Biochemist: The target is a maleylpyruvate isomerase family mycothiol-dependent enzyme from Actinomycetota.

Target sequence: MEAITQALREQHDELDAILAGLDGAGWAEPVPDCPGWSVTDVVLHLAQTDELVVSSLDAGFPAAAEKMLPGAIGETVDHTVDRLVEHERGASGPEVHARWRAASSAVRDVFAASDARRPMPWVVRDLPARTMATTRLSECWIHTHDVAAAAGVALVPGDRLRHIARLAVRTVPYAFARAGLAAPAGPVAAHLTAPDGGTWRIGDDGAATVVTGPAVEFCLIAARRLDPAASAVTATGPDADDVLRLVRTYA

Starting minibinder: MTLEEFIKKVDGMGDDEFYEELLKFAIDLAKNPEKYENVDFIFKYLFLDMVDYDFYKYEDEDDE

Backbone model:
Amino acid sequence: MEAITQALREQHDELDAILAGLDGAGWAEPVPDCPGWSVTDVVLHLAQTDELVVSSLDAGFPAAAEKMLPGAIGETVDHTVDRLVEHERGASGPEVHARWRAASSAVRDVFAASDARRPMPWVVRDLPARTMATTRLSECWIHTHDVAAAAGVALVPGDRLRHIARLAVRTVPYAFARAGLAAPAGPVAAHLTAPDGGTWRIGDDGAATVVTGPAVEFCLIAARRLDPAASAVTATGPDADDVLRLVRTYA
Amino acid sequence: MTLEEFIKKVDGMGDDEFYEELLKFAIDLAKNPEKYENVDFIFKYLFLDMVDYDFYKYEDEDDE
Repeated sequence: MEAITQALREQHDELDAILAGLDGAGWAEPVPDCPGWSVTDVVLHLAQTDELVVSSLDAGFPAAAEKMLPGAIGETVDHTVDRLVEHERGASGPEVHARWRAASSAVRDVFAASDARRPMPWVVRDLPARTMATTRLSECWIHTHDVAAAAGVALVPGDRLRHIARLAVRTVPYAFARAGLAAPAGPVAAHLTAPDGGTWRIGDDGAATVVTGPAVEFCLIAARRLDPAASAVTATGPDADDVLRLVRTYA
Repeated sequence: MTLEEFIKKVDGMGDDEFYEELLKFAIDLAKNPEKYENVDFIFKYLFLDMVDYDFYKYEDEDDE
């Protein structure tokens, strides 16, 4: 837990620094990769989802989700992510920034107090704290890219990207299912060039399908912020084309 | 099937049976989105359950 909690703090600090530099126009800036959302809406979404993780510990997921959006469970009302943001839209950028700071700090405190296997309430089953922390890191990383792009801020990738690269490899079965496909024919691995020029080897050494290339680009492909055809990332093996087309670190 | 109905269906299942049913549910959502309400909402929260299956299955120290 210590490594992932430190990575999450670093990711939160990076986003916080960008948000602290925004003016009103910056907060209102549209986010192209989140159609219909402003920077304020992206940060509100991050706050809402961190709050849901924490409140689910006290009340369980059904009660926490119902409190955040009445009718989220057991109703026929549209409960998409857009509906959650739309329901609470109206607060200023600075107000949403303060809300996100509080929510992100609360979720970090929970993970810092948890061993890796602590069962945390979620939608269908309890999840290990390590899984929750890794996916919170990934979601914040994706949206930090979205906010940085809208703000015209360059990002410097670092070692914490390793956690997101591992998540991307681990999400391949979900990515196939999300496209309506059966699981890959065999294991998938990635041999990635790290931001410092080293090599990250992720997954089984004997994997039939292997992704290679810059780690930053693989993670952006998985976030659907980079087209594989525009990247230096390649893959070999029976599922190579489907992996690059489908890999995703978000729902 | 609703998300609530799916949760009831898989309650008490062992890990392998649960993830098999979860995979089937996700594929059906993807192929038949008109059968369901709030498909994007359901996928948002199924993502973590699917990711957790792979973490559980490949619990080793390759980068941790």

Structural biologist: Every structure and outcome here comes from a computational prediction, and none has experimental confirmation.

Biochemist: The first trial is K31Q, in binder helix 2, where lysine rests against target G180. How would you characterise its impact on the bound state?

Structural biologist: Predicted stability is essentially unaltered. Glutamine adds a hydrogen bond to the G180 backbone, while binder Y45 loses target W122. The starting design remains the reference, our best so far.

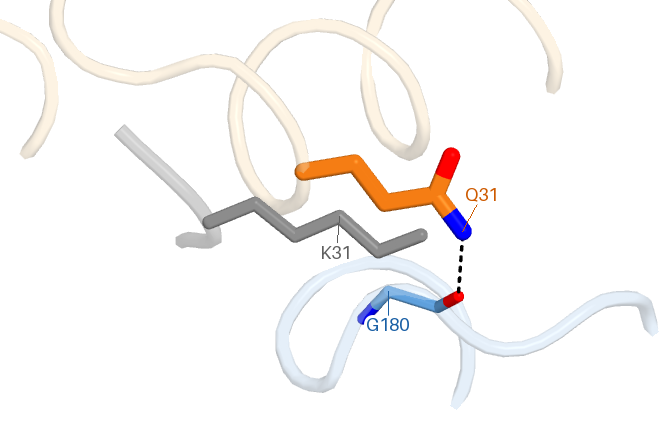
K31Q beside target G180, with the old side chain gray, the new one orange and target residues blue. Each close-up shows one of several predicted models, with close polar atoms joined by dashes; only those that persist from model to model count as bonds in the text.

Biochemist: Binder K44, in helix 3, contacts target V81 and A251. Would you expect K44Q to destabilise the complex?

Structural biologist: No, the complex is likely stabilised. Glutamine lies against target V77 and A251, and binder E61 gains a salt bridge with target R170. A neutral side chain may suit these nonpolar neighbours better. This variant becomes the reference.

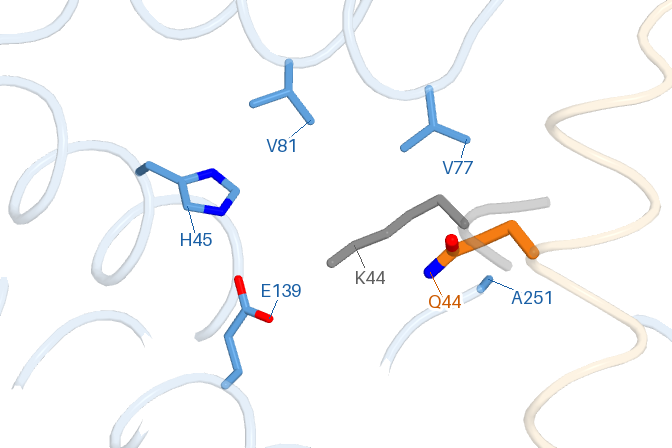
K44Q with target H45, V77, V81, E139 and A251.

Biochemist: In helix 3, binder Y45 contacts target F61, W122 and V123, and binder F55 meets target T131, T134 and R170. What do Y45F and F55A together do to the strength of the complex?

Structural biologist: Nothing notable is predicted. F45 touches target I73 and V123 and keeps its backbone hydrogen bond to W122, while A55 only grazes T131 and R170. The hydroxyl and the lost ring seem dispensable, though their effects could offset. Neither change is kept.

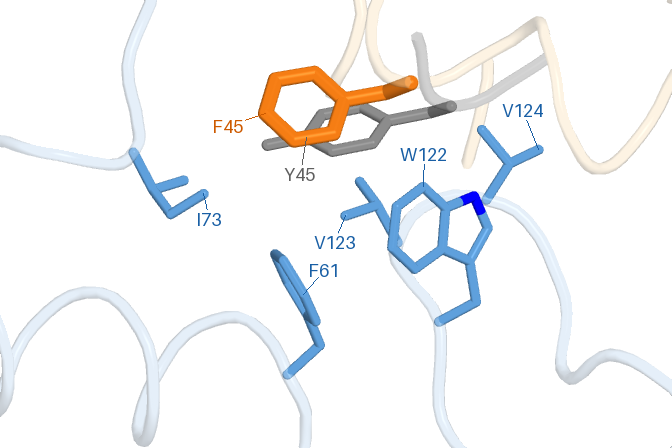
Y45F with target F61, I73, W122, V123 and V124.

Biochemist: Binder A26, in helix 2, just brushes target A177. Is binding lost with A26K?

Structural biologist: Yes, predicted binding declines sharply, and the binder has no reliable placement. A long, charged side chain may not fit where alanine sits. The reference stays.

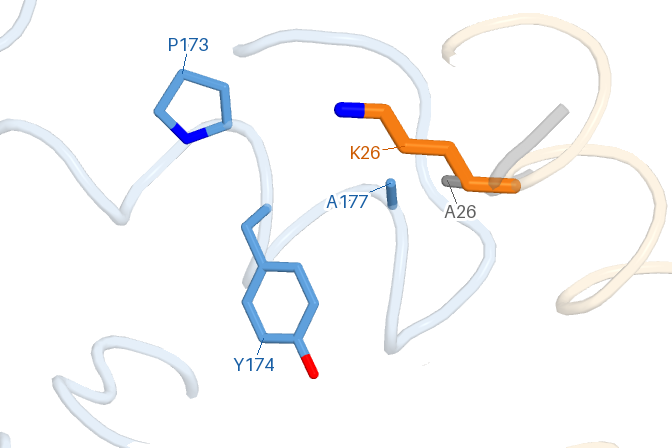
A26K with target P173, Y174 and A177.

Biochemist: In helix 3, binder F47 nestles among target T171, Y174, T249, Y250 and A251, and binder V51 meets target L167 and T171. Does the F47W, V51A variant bind more tightly than the reference?

Structural biologist: No, predicted binding is weaker. Tryptophan keeps those partners and adds target T135, but alanine hardly reaches its own, and binder F55 loses target T131 and T134. Either the bulkier ring or the lost valine packing could be responsible. Both changes are dropped.

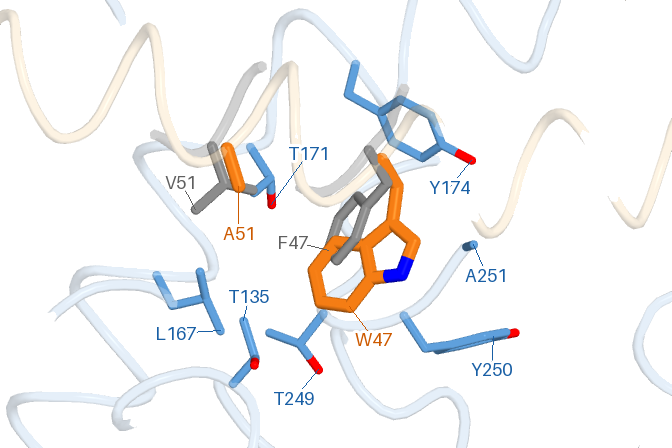
F47W and V51A with target T135, L167, T171, Y174, T249, Y250 and A251.

Biochemist: Binder D62, near the C-terminus, skims target R166. Does D62Q retain, exceed or fall short of the reference's binding?

Structural biologist: It is predicted to fall short, so D62 stays. Glutamine only grazes target R166, R170 and G203, and some packing disappears elsewhere. Removing a negative charge near arginines plausibly costs attraction.

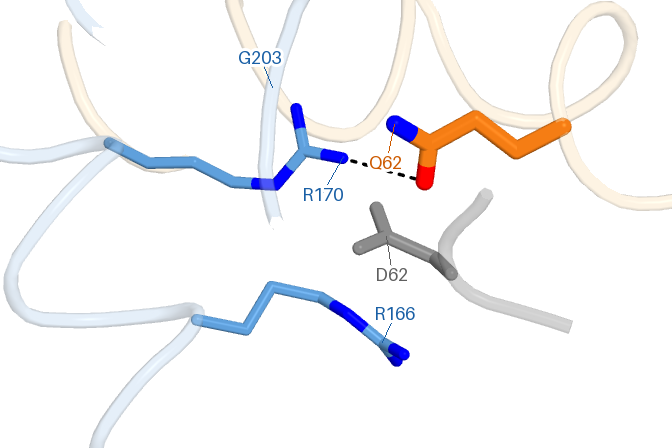
D62Q with target R166, R170 and G203, the old binder laid onto the new pose.

Biochemist: Binder L46, in helix 3, lightly touches target V124, and V51 lies against target L167 and T171. How do L46S and V51G affect the bound state?

Structural biologist: It is strongly destabilised in the prediction, with no dependable docking arrangement. Both changes remove hydrophobic bulk, and glycine can loosen a helix, but their effects cannot be separated. Neither is kept.

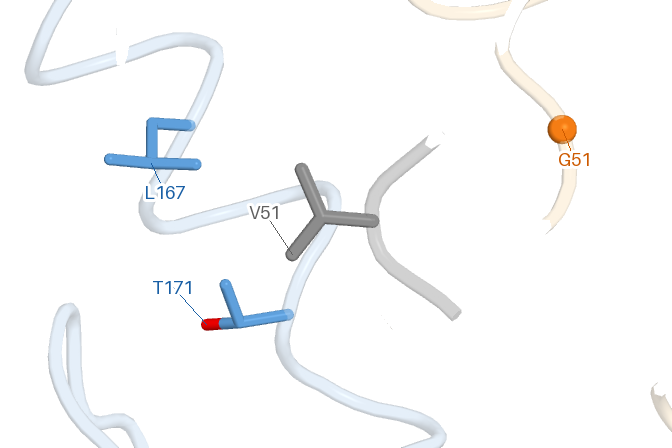
V51G with target L167 and T171, the variant laid onto the earlier design's pose.

Biochemist: Binder D54, in helix 3, rests against target R170. Would you expect D54Y to destabilise the complex?

Structural biologist: No, the complex is likely much more stable. Tyrosine contacts both R170 and P173 of the target, and binder F55 and D62 settle against target R166. A ring probably covers the arginine and proline better than a short aspartate can. This is the new reference.

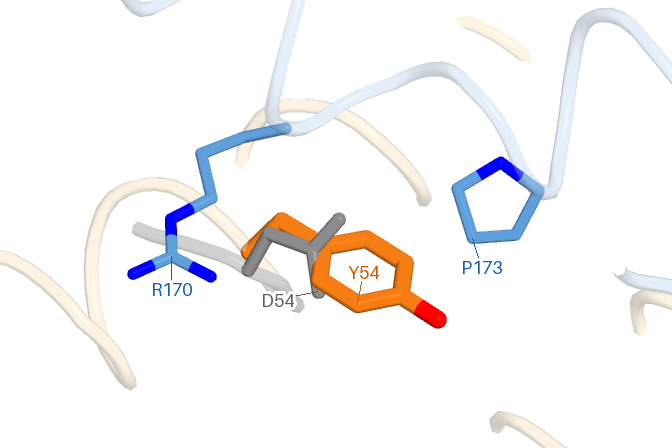
D54Y with target R170 and P173.

Biochemist: Binder F47 now contacts target Y174, T249, Y250 and A251. What does F47H do to the strength of the complex?

Structural biologist: Little, by prediction. Histidine loses T249 but keeps the other partners, suggesting that a smaller, more polar aromatic ring can serve here. The reference keeps F47.

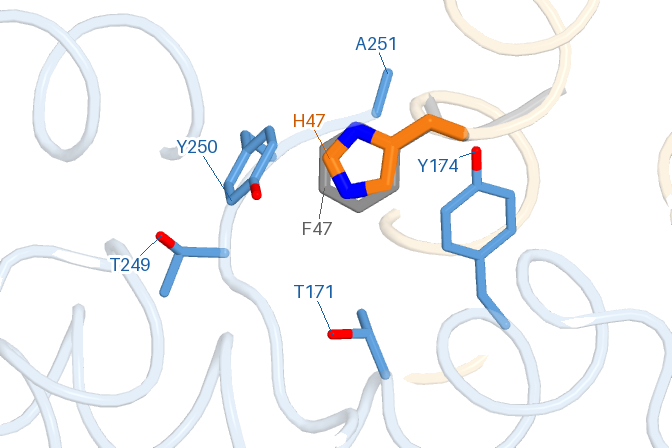
F47H with target T171, Y174, T249, Y250 and A251.

Biochemist: Binder F18, in helix 2, lies on target V124 and R125, and binder Y45 on target F61, W122 and V123. Is binding lost with F18S and Y45I?

Structural biologist: No, it is predicted to be preserved. The binder shifts, and S18 makes no lasting contact, but I45 meets V124 and R125, while binder D11 replaces D15 in a salt bridge with R125. That rearrangement may compensate. The reference stands.

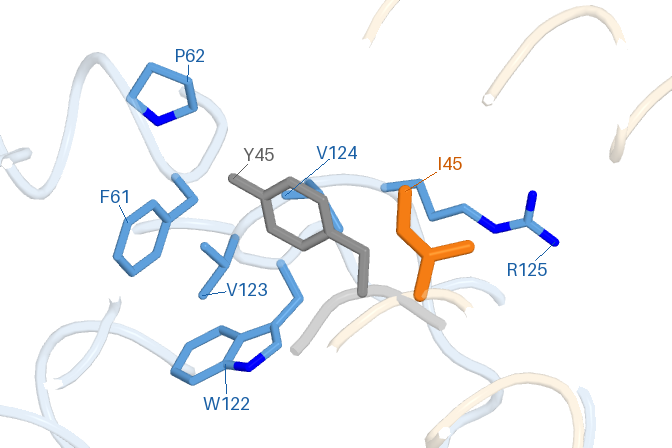
Y45I with target F61, P62, W122, V123, V124 and R125.

Biochemist: Take binder F47 again, beside target Y174, T249, Y250 and A251. Does the F47L variant bind more tightly than the reference?

Structural biologist: No, modelled binding is far weaker, and F47 stays. Leucine touches target T171, Y174 and Y250 but loses T249 and A251. Since histidine is tolerated, a flat ring seems to matter more than hydrophobicity alone.

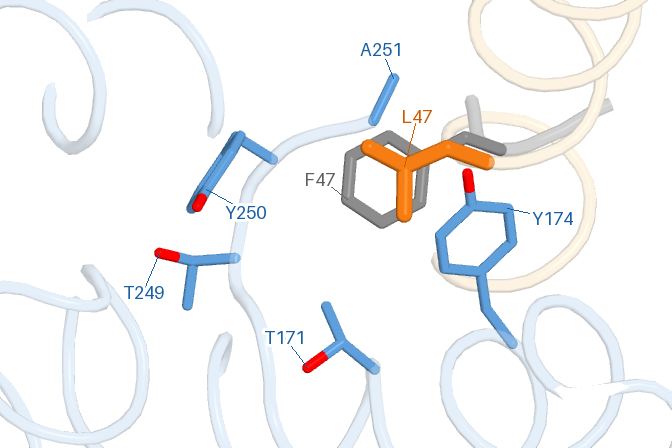
F47L with target T171, Y174, T249, Y250 and A251.

Biochemist: Binder F43, in helix 3, contacts target Y174 and R178, and F47 occupies that same site. Does the F43Y, F47Y variant retain, exceed or fall short of the reference's binding?

Structural biologist: It is predicted to exceed it. The binder shifts, and Y47 keeps the ring's partners, adds target T171 and hydrogen-bonds to the backbone of T249 and Y250. Y43 stays against R178, its own backbone bonding to Y174. The new polar contacts probably help, though neither change can claim the credit alone. Both enter the reference.

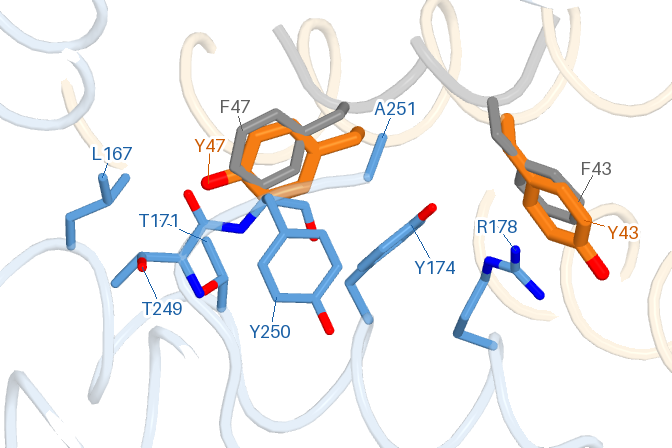
F43Y and F47Y with target L167, T171, Y174, R178, T249, Y250 and A251.

Biochemist: Binder Y47 has that packing and backbone bonding, and binder D62 now forms salt bridges with target R166 and R170. What is the impact of Y47K with D62E on the bound state?

Structural biologist: The prediction is a large destabilisation. K47 keeps only target Y174, whereas E62 preserves the salt bridges and adds a hydrogen bond to target H163. Losing the ring is the likelier cause, though this pair cannot prove it. Both are discarded.

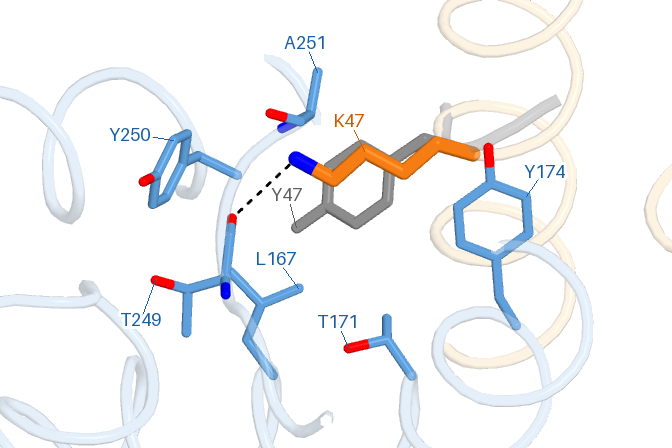
Y47K with target L167, T171, Y174, T249, Y250 and A251.

Biochemist: Binder D49, in helix 3, forms a salt bridge with target R125. Would you expect D49R to destabilise the complex?

Structural biologist: Yes, it is likely destabilised. The new arginine lies against R125, presumably turning attraction into repulsion, and binder Y43 loses its hydrogen bond to target Y174. D49 remains.

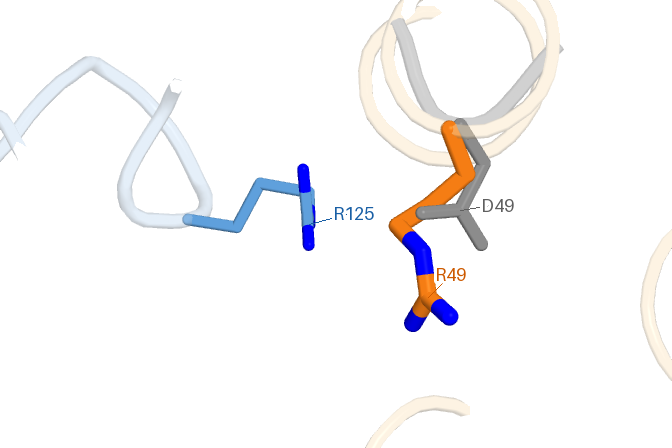
D49R with target R125.

Biochemist: In helix 3, binder F41 contacts target E75, T76, V77, V123 and V124, and binder E59 pairs with target R117. What do F41Y and E59Y do to the strength of the complex?

Structural biologist: Nothing notable is predicted. Y41 adds hydrogen bonds to target T80 and the backbone of G74 and T76. Y59 trades the salt bridge for packing against target A116, R117 and R130, plus a backbone hydrogen bond to R130. Gains and losses may cancel, and the reference is unchanged.

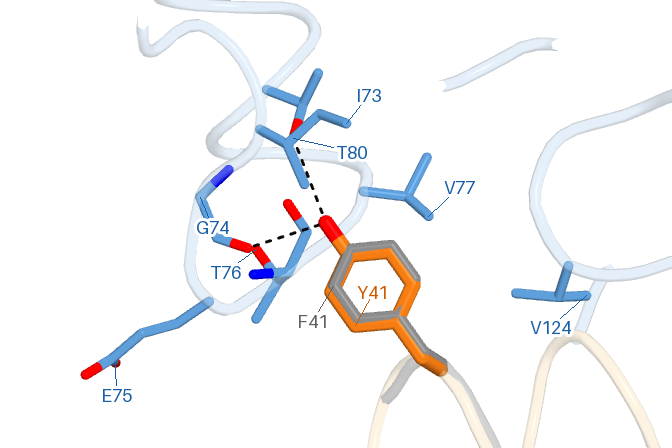
F41Y with target I73, G74, E75, T76, V77, T80 and V124.

Biochemist: Which design comes out best overall?

Structural biologist: The one carrying F43Y, K44Q, F47Y and D54Y. It is predicted to bind far better than the start, with a confidently modelled interface.

Its sequence is: MTLEEFIKKVDGMGDDEFYEELLKFAIDLAKNPEKYENVDFIYQYLYLDMVDYYFYKYEDEDDE

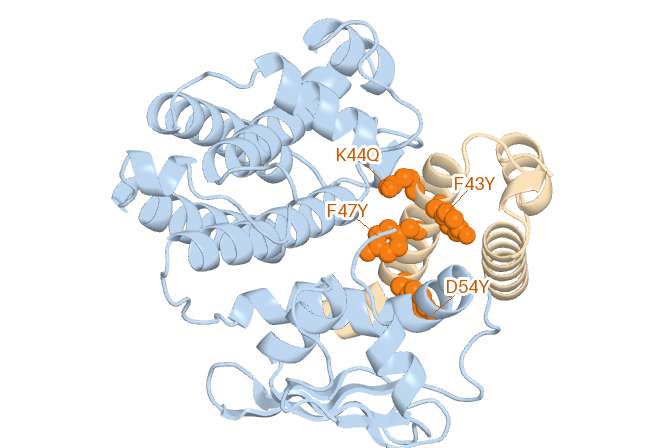
The whole final complex, with the target pale blue, the binder pale orange and side chains that differ from the start as orange spheres.

Biochemist: So what does this target want from a binder?

Structural biologist: The predictions favor an interface carried mainly by binder helix 3. Position 47 wants an aromatic ring beside target Y174 and T249 to A251, with tyrosine doing best when paired with Y43. They also favor tyrosine at 54 against target R170, neutral glutamine at 44 near target V77, and acidic residues at 49 and 62 facing target R125 and R166. Hydrophobic L46 and V51 seem worth keeping, although the evidence comes from paired changes.

They argue against leucine and probably lysine at 47, lysine in place of the small A26, arginine at 49 and glutamine at 62. Binder positions 18, 31, 41, 45, 55 and 59 look more forgiving, and extra hydrogen bonds alone do not guarantee better predicted binding.